A nanobody against the ParE protein of Flavobacterium

The target was ParE, a plasmid stabilization system protein from Flavobacterium. Its binding site comprised a helical surface and a neighbouring strand near the amino terminus. Nothing was assayed, and all structures and effects on binding were computed predictions.

Target sequence: MRKLVLTTLARENLKDVFEFIEAEFGVNSRVKFANKVSKSLNLIVKNPELFPKSELNIRIHKCVITKQSTLYYTYTIKEIKVLSVFDTRQNPSKIKKFI

Starting nanobody: EVQLVESGGGLVQAGDSLRLSCTASGRTFSEATMAWFRQAPGKEREFVSVIWRSDGDTDYADSVRGRFSISADSAKNTVYLQMNSLKPEDTAVYYCAVLELSVRATAGEPEQYDHWGQGTQVTVSS

Backbone model:
Amino acid sequence: MRKLVLTTLARENLKDVFEFIEAEFGVNSRVKFANKVSKSLNLIVKNPELFPKSELNIRIHKCVITKQSTLYYTYTIKEIKVLSVFDTRQNPSKIKKFI
Amino acid sequence: EVQLVESGGGLVQAGDSLRLSCTASGRTFSEATMAWFRQAPGKEREFVSVIWRSDGDTDYADSVRGRFSISADSAKNTVYLQMNSLKPEDTAVYYCAVLELSVRATAGEPEQYDHWGQGTQVTVSS
Repeated sequence: MRKLVLTTLARENLKDVFEFIEAEFGVNSRVKFANKVSKSLNLIVKNPELFPKSELNIRIHKCVITKQSTLYYTYTIKEIKVLSVFDTRQNPSKIKKFI
Repeated sequence: EVQLVESGGGLVQAGDSLRLSCTASGRTFSEATMAWFRQAPGKEREFVSVIWRSDGDTDYADSVRGRFSISADSAKNTVYLQMNSLKPEDTAVYYCAVLELSVRATAGEPEQYDHWGQGTQVTVSS
């Protein structure tokens, strides 16, 4: 029905999180995380209104994947667009905020 | 580093069969979307077939449905494309691609795949 598009930023975000999890916790942990992301994306395709709207923008939805990882997306009649994936373990901007 | 290597291409006659293989190295893709695309000279890269490693489901472009079959070896990071009843129109470089998520709605979109092989030539003479 709707096609799903991951933006360049979202793909880079996921790659960074996958690499971090594999390095810190091993291949099995990365595979489990990828499974959670995949299941969440497939649910979003079936019902884009399933997950709550972001406080930042009423057109942007927020899907919590784990305690550490959140995925942001928007959608139209024809497509779902994954805008970014935020993971607190991958966030060097926390360090930048203290400066 | 992830690498994909295609093999099994060659020159055959119309009506023949070929089996292509794609072996991934550098990472295990048990939760992946793996696909075959092809590109004839002067044409855009087009979708051929996909397998979702999470549940083994598959899909095909209409031009190859019923003639081609995609499968995967769960013990190895290898995906196969069995091509039967080959036609001259199937002549192309065949590419293997992987997206490291098992997502159905992206299968036909080449820009959505993370890794690509170098390709293997299939030539079907009339």

The nanobody engaged mainly through its CDR3 loop. Its Leu101 lay against target Phe18 and Val37, its Ala105 paired backbones with target Leu4, and its Asp114 formed a salt bridge with target Arg11.

The first step replaced Gly108 with Arg, which in silico left affinity about the same. Neither residue kept a steady hold on the target, so the added charge had no evident partner. The starting design remained the parent, the best design so far and the basis for the next step.

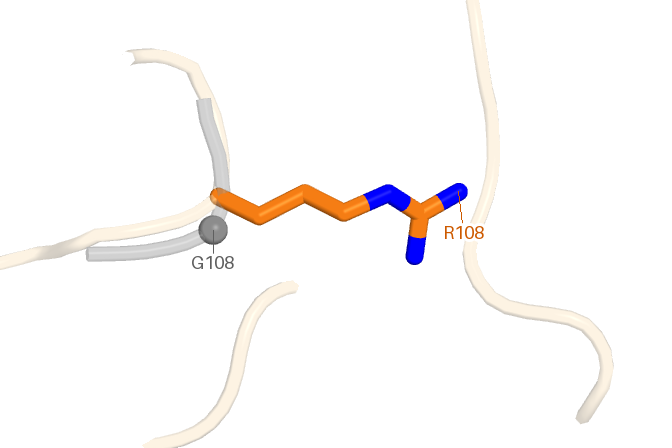
Gly108 to Arg, with no target residue near enough to draw; close-ups show old side chains gray, new ones orange and target residues blue. Only one of the repeated predictions is pictured each time, with dashes for its possible hydrogen bonds; the text goes by what most predictions agree on, which may be fewer bonds.

The predicted outcome of Ser30 to Thr with Arg104 to Asp was a loss of binding. Position 30 in CDR1 still grazed target Val31, and the backbone at 104 still bonded to target Asn42, but binder Leu101 parted from target Phe18. That lost packing may have mattered, though neither replacement could be blamed alone.

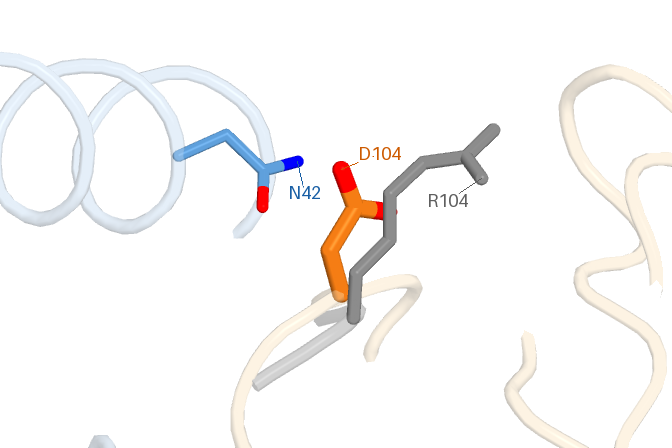
Arg104 to Asp, beside target Asn42.

Leu101 to Asn read, in the model, as a probable large loss of affinity. Leucine had rested against target Phe18 and Val37, whereas the variant could not be placed reliably. A polar amide was presumably a poor match for this hydrophobic patch.

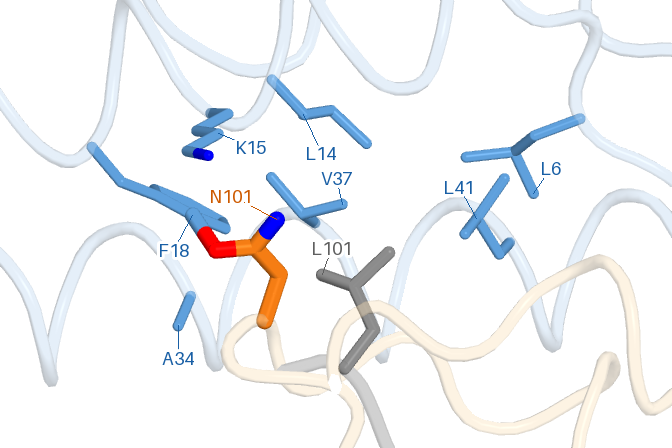
Leu101 to Asn, among target residues including Leu14, Phe18 and Val37.

Relative to the parent, Arg27 to Gly with Tyr113 to Phe gave a binder predicted to be equivalent. Glycine gave up packing against target Arg30 but also removed a nearby like charge, effects that may have cancelled. The backbone bonds from binder positions 112 and 113 to target Arg11 disappeared, while binder Glu111 gained one.

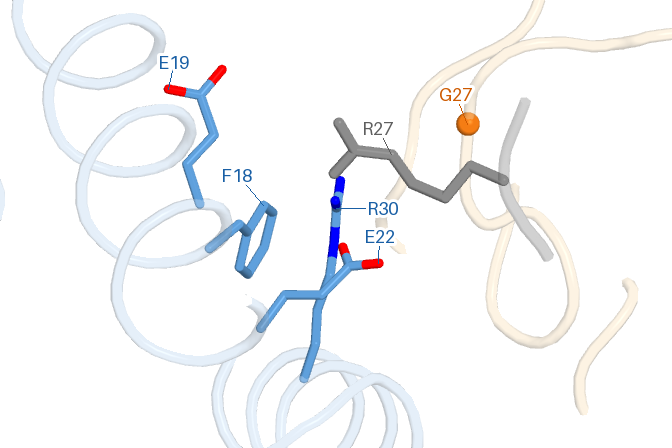
Arg27 to Gly, near target Glu22 and Arg30.

Computed binding under Glu100 to Leu with Tyr113 to Arg was severely impaired. The glutamate had skirted target Phe18, Arg30 and Ala34, and the tyrosine backbone had bonded to target Arg11; now no dependable arrangement emerged. Making the loop more positive near two target arginines may have been unfavourable.

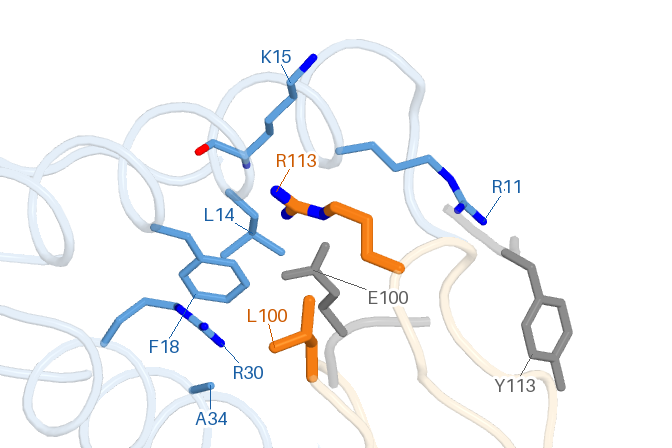
Glu100 to Leu and Tyr113 to Arg, with target Arg11, Phe18 and Arg30.

In silico, Ala105 to Trp lowered affinity. Alanine had fitted against target Lys3, Leu4 and Val45. Tryptophan touched target Met1 and Val45 but lost the backbone hydrogen bond to Leu4, suggesting that its bulk held the loop away from the strand.

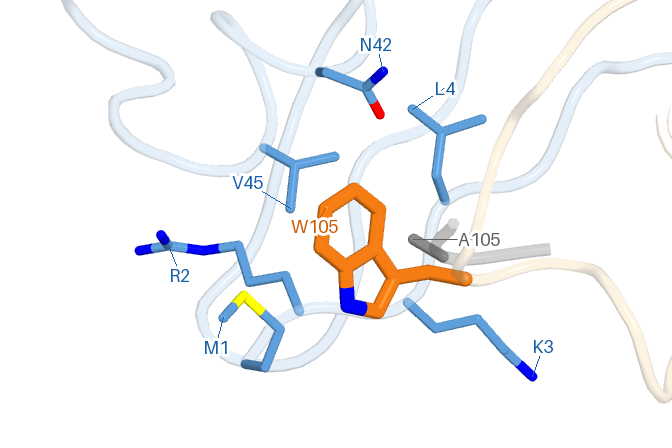
Ala105 to Trp, with target Met1, Leu4 and Val45.

The modelled outcome of Thr106 to Met was no real change in binding. The side chain moved from target Leu4 to Leu6 as the nanobody shifted, and binder Glu31 traded its hydrogen bond to target Asn35 for a salt bridge with Arg30. One set of contacts apparently stood in for another.

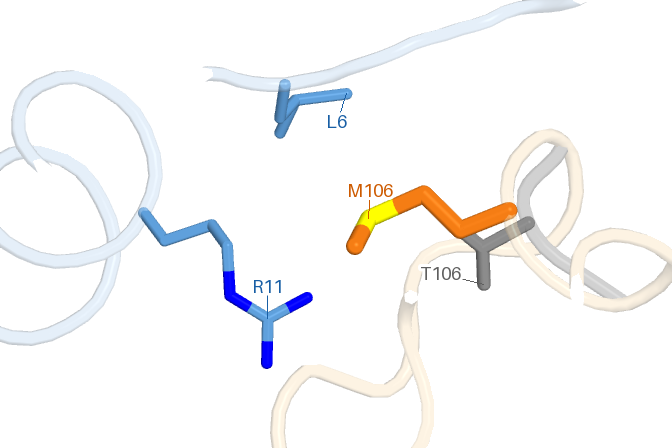
Thr106 to Met near target Leu6 and Arg11, with the parent laid onto the new pose.

For Leu101 to Met with Tyr113 to Thr, the prediction pointed to a loss of affinity. In a shifted complex, methionine kept target Phe18 and exchanged Val37 for Leu14, while position 113 lost its bond to target Arg11. Hydrogen bonds from binder Glu31 and Arg104 also went. Keeping position 101 hydrophobic was thus insufficient in this pairing.

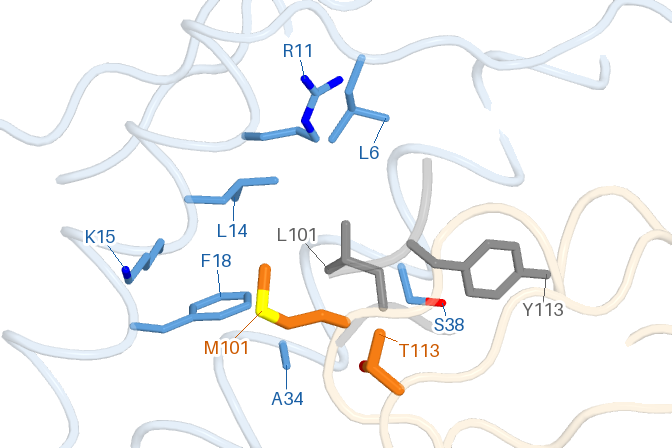
Leu101 to Met and Tyr113 to Thr, with target Arg11, Leu14 and Phe18.

Compared with the parent, Glu31 to Asp with Tyr113 to Asn made a far poorer predicted binder. The old residues had bonded to target Asn35 and Arg11, respectively, and the variant found no trustworthy position. Shorter reach at 31 or loss of the ring at 113 could have been responsible.

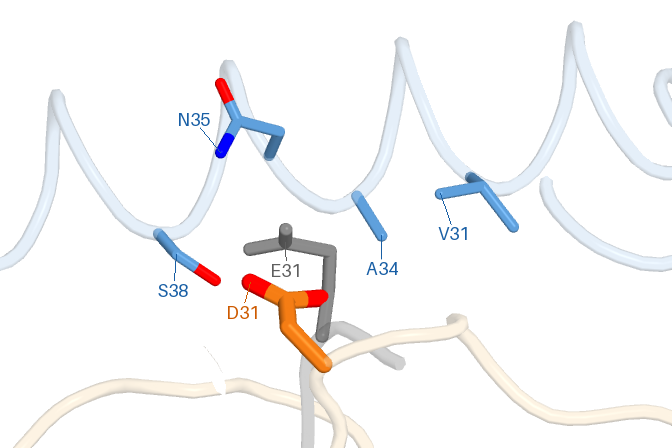
Glu31 to Asp near target Val31 and Asn35, with the variant laid onto the parent's pose.

Predicted binding under Thr28 to Asn with Gln112 to Met was preserved. Position 28 went from brushing target Arg30 to bonding with it through the backbone. Methionine lay against target Leu4 and Leu6, giving up glutamine's contact with Val5 and hydrogen bonds to Leu6 and Arg11. Gains seemingly balanced losses, and the starting design was still the parent.

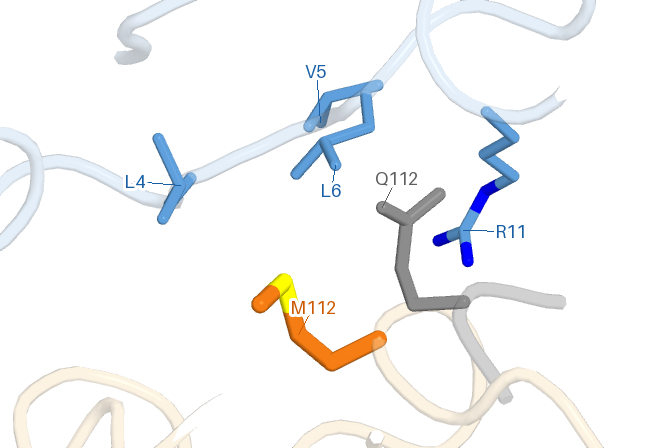
Gln112 to Met, with target Leu4, Val5, Leu6 and Arg11.

In silico, Gly108 to Arg with Glu111 to Ser raised affinity, and both were carried forward. Arg108 again had no steady partner, but the Ser111 backbone bonded to target Arg11, which glutamate had only grazed. Binder Glu109 also reached target Lys3, although some contacts elsewhere lapsed. Since Arg108 alone had been neutral, serine probably supplied the gain, by itself or in combination.

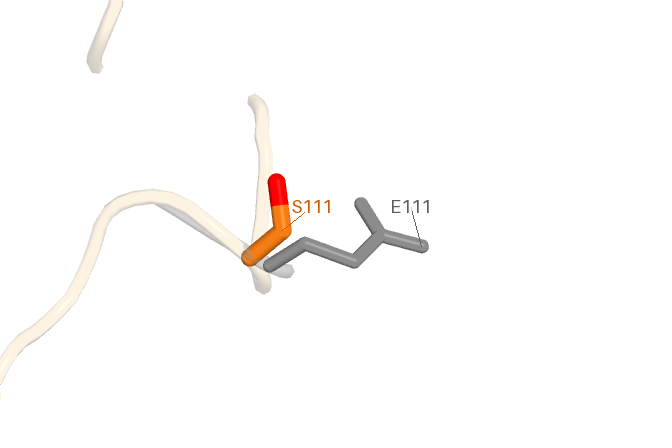
Glu111 to Ser, with no target residue close enough to draw.

The computed outcome of Gln112 to Glu in this new parent was a loss of binding. Glutamate kept the bond to target Leu6 and gained a salt bridge with Arg11, but ceased to rest on Val5. Elsewhere, binder Ala105 lost its backbone pairing with target Leu4, and binder Glu100 lost the salt bridge it had formed with target Arg30. These losses seemed to outweigh the new ion pair.

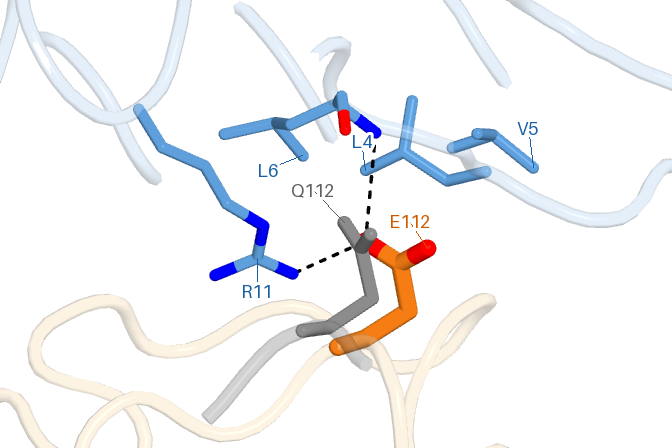
Gln112 to Glu, with target Val5, Leu6 and Arg11.

Glu100 to Asp was predicted to cost affinity. Glutamate had formed a salt bridge with target Arg30, whereas aspartate merely brushed target Phe18. The charge was unchanged, so the likely cause was a side chain one methylene too short.

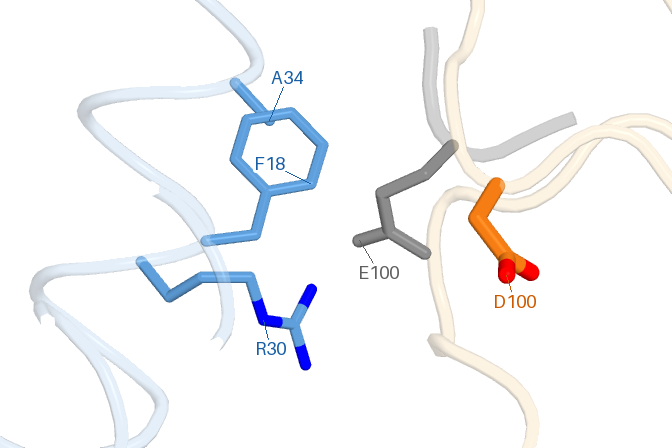
Glu100 to Asp, with target Phe18, Arg30 and Ala34.

Relative to the parent, Leu101 to Arg made a much poorer binder in the model. Leucine had lain against target Val37, and with arginine no convincing complex formed. As with asparagine, burying a polar group, here a charged one, was probably too costly.

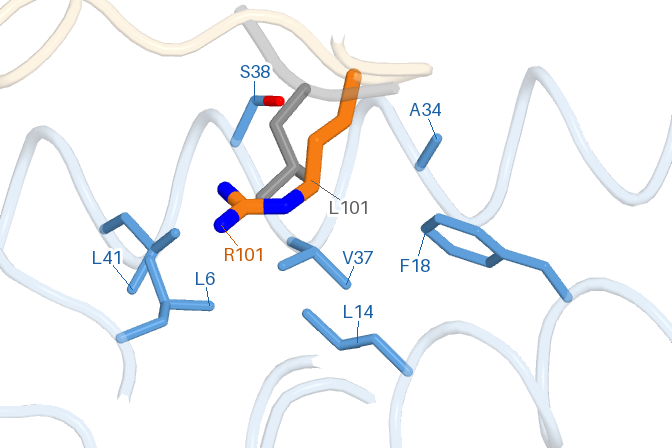
Leu101 to Arg near target Leu14, Phe18 and Val37, with the variant laid onto the parent's pose.

Modelled binding under Ala105 to Gly was improved, and this variant became the parent. Glycine surrendered packing against target Leu4 and Val45 but kept the backbone bond to Leu4. Binder Leu101 and Val103 gained contact with target Ala34 and Leu4, respectively, and binder Glu31 regained its bond to target Asn35. Taken with the tryptophan result, this suggested that less bulk let the loop settle more favourably.

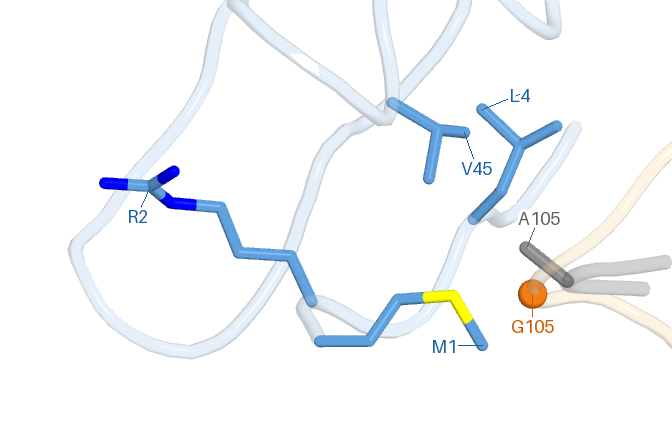
Ala105 to Gly, with target Met1, Arg2, Leu4 and Val45.

In silico, Glu31 to Ile with Ser111 to Thr raised affinity, and both were kept. Isoleucine abandoned target Asn35 without finding a stable partner, while threonine restored the backbone bond to target Arg11, which had faded in the parent. Binder Phe29, Glu100 and Leu101 gained packing against target Val27, Phe18 and Leu6, respectively, as the previous step's two new packing contacts lapsed. The benefit may have been indirect and could not be assigned to either replacement.

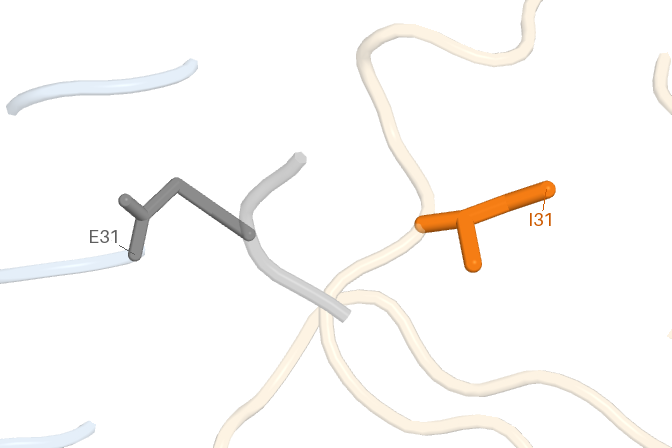
Glu31 to Ile, with the parent laid onto the new pose and no target residue near enough to draw.

This design was the best overall and was predicted to bind far better than the start, with a confidently modelled interface. It carried Ile31, Gly105, Arg108 and Thr111.

Final nanobody: EVQLVESGGGLVQAGDSLRLSCTASGRTFSIATMAWFRQAPGKEREFVSVIWRSDGDTDYADSVRGRFSISADSAKNTVYLQMNSLKPEDTAVYYCAVLELSVRGTAREPTQYDHWGQGTQVTVSS

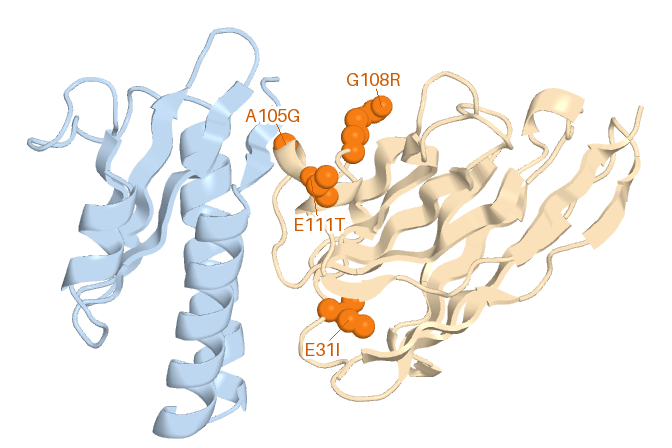
The whole final complex, with the target pale blue, the binder pale orange and side chains that differ from the start as orange spheres.

The predictions favoured a CDR3 that combined hydrophobic packing with backbone hydrogen bonds. Binder Leu101 sat among target Leu6, Leu14 and Val37, and binder Val103 against target Ser38 and Leu41, while the Ser102 backbone bonded to target Ser38 and Asn42. Along the target strand, glycine suited binder position 105 and an uncharged glutamine or methionine suited 112. Target Arg30 called for the reach of glutamate at binder position 100. Target Arg11 was held by binder Asp114 and the backbones at 113 and 111, the latter best carrying a small hydroxyl side chain.

The predictions disfavoured polar or charged residues at binder position 101, bulk at 105, a shortened acid at 100 and a new acid at 112. Every non-aromatic replacement at 113 also accompanied a loss, although always alongside a second change, so keeping a ring there was only a precaution.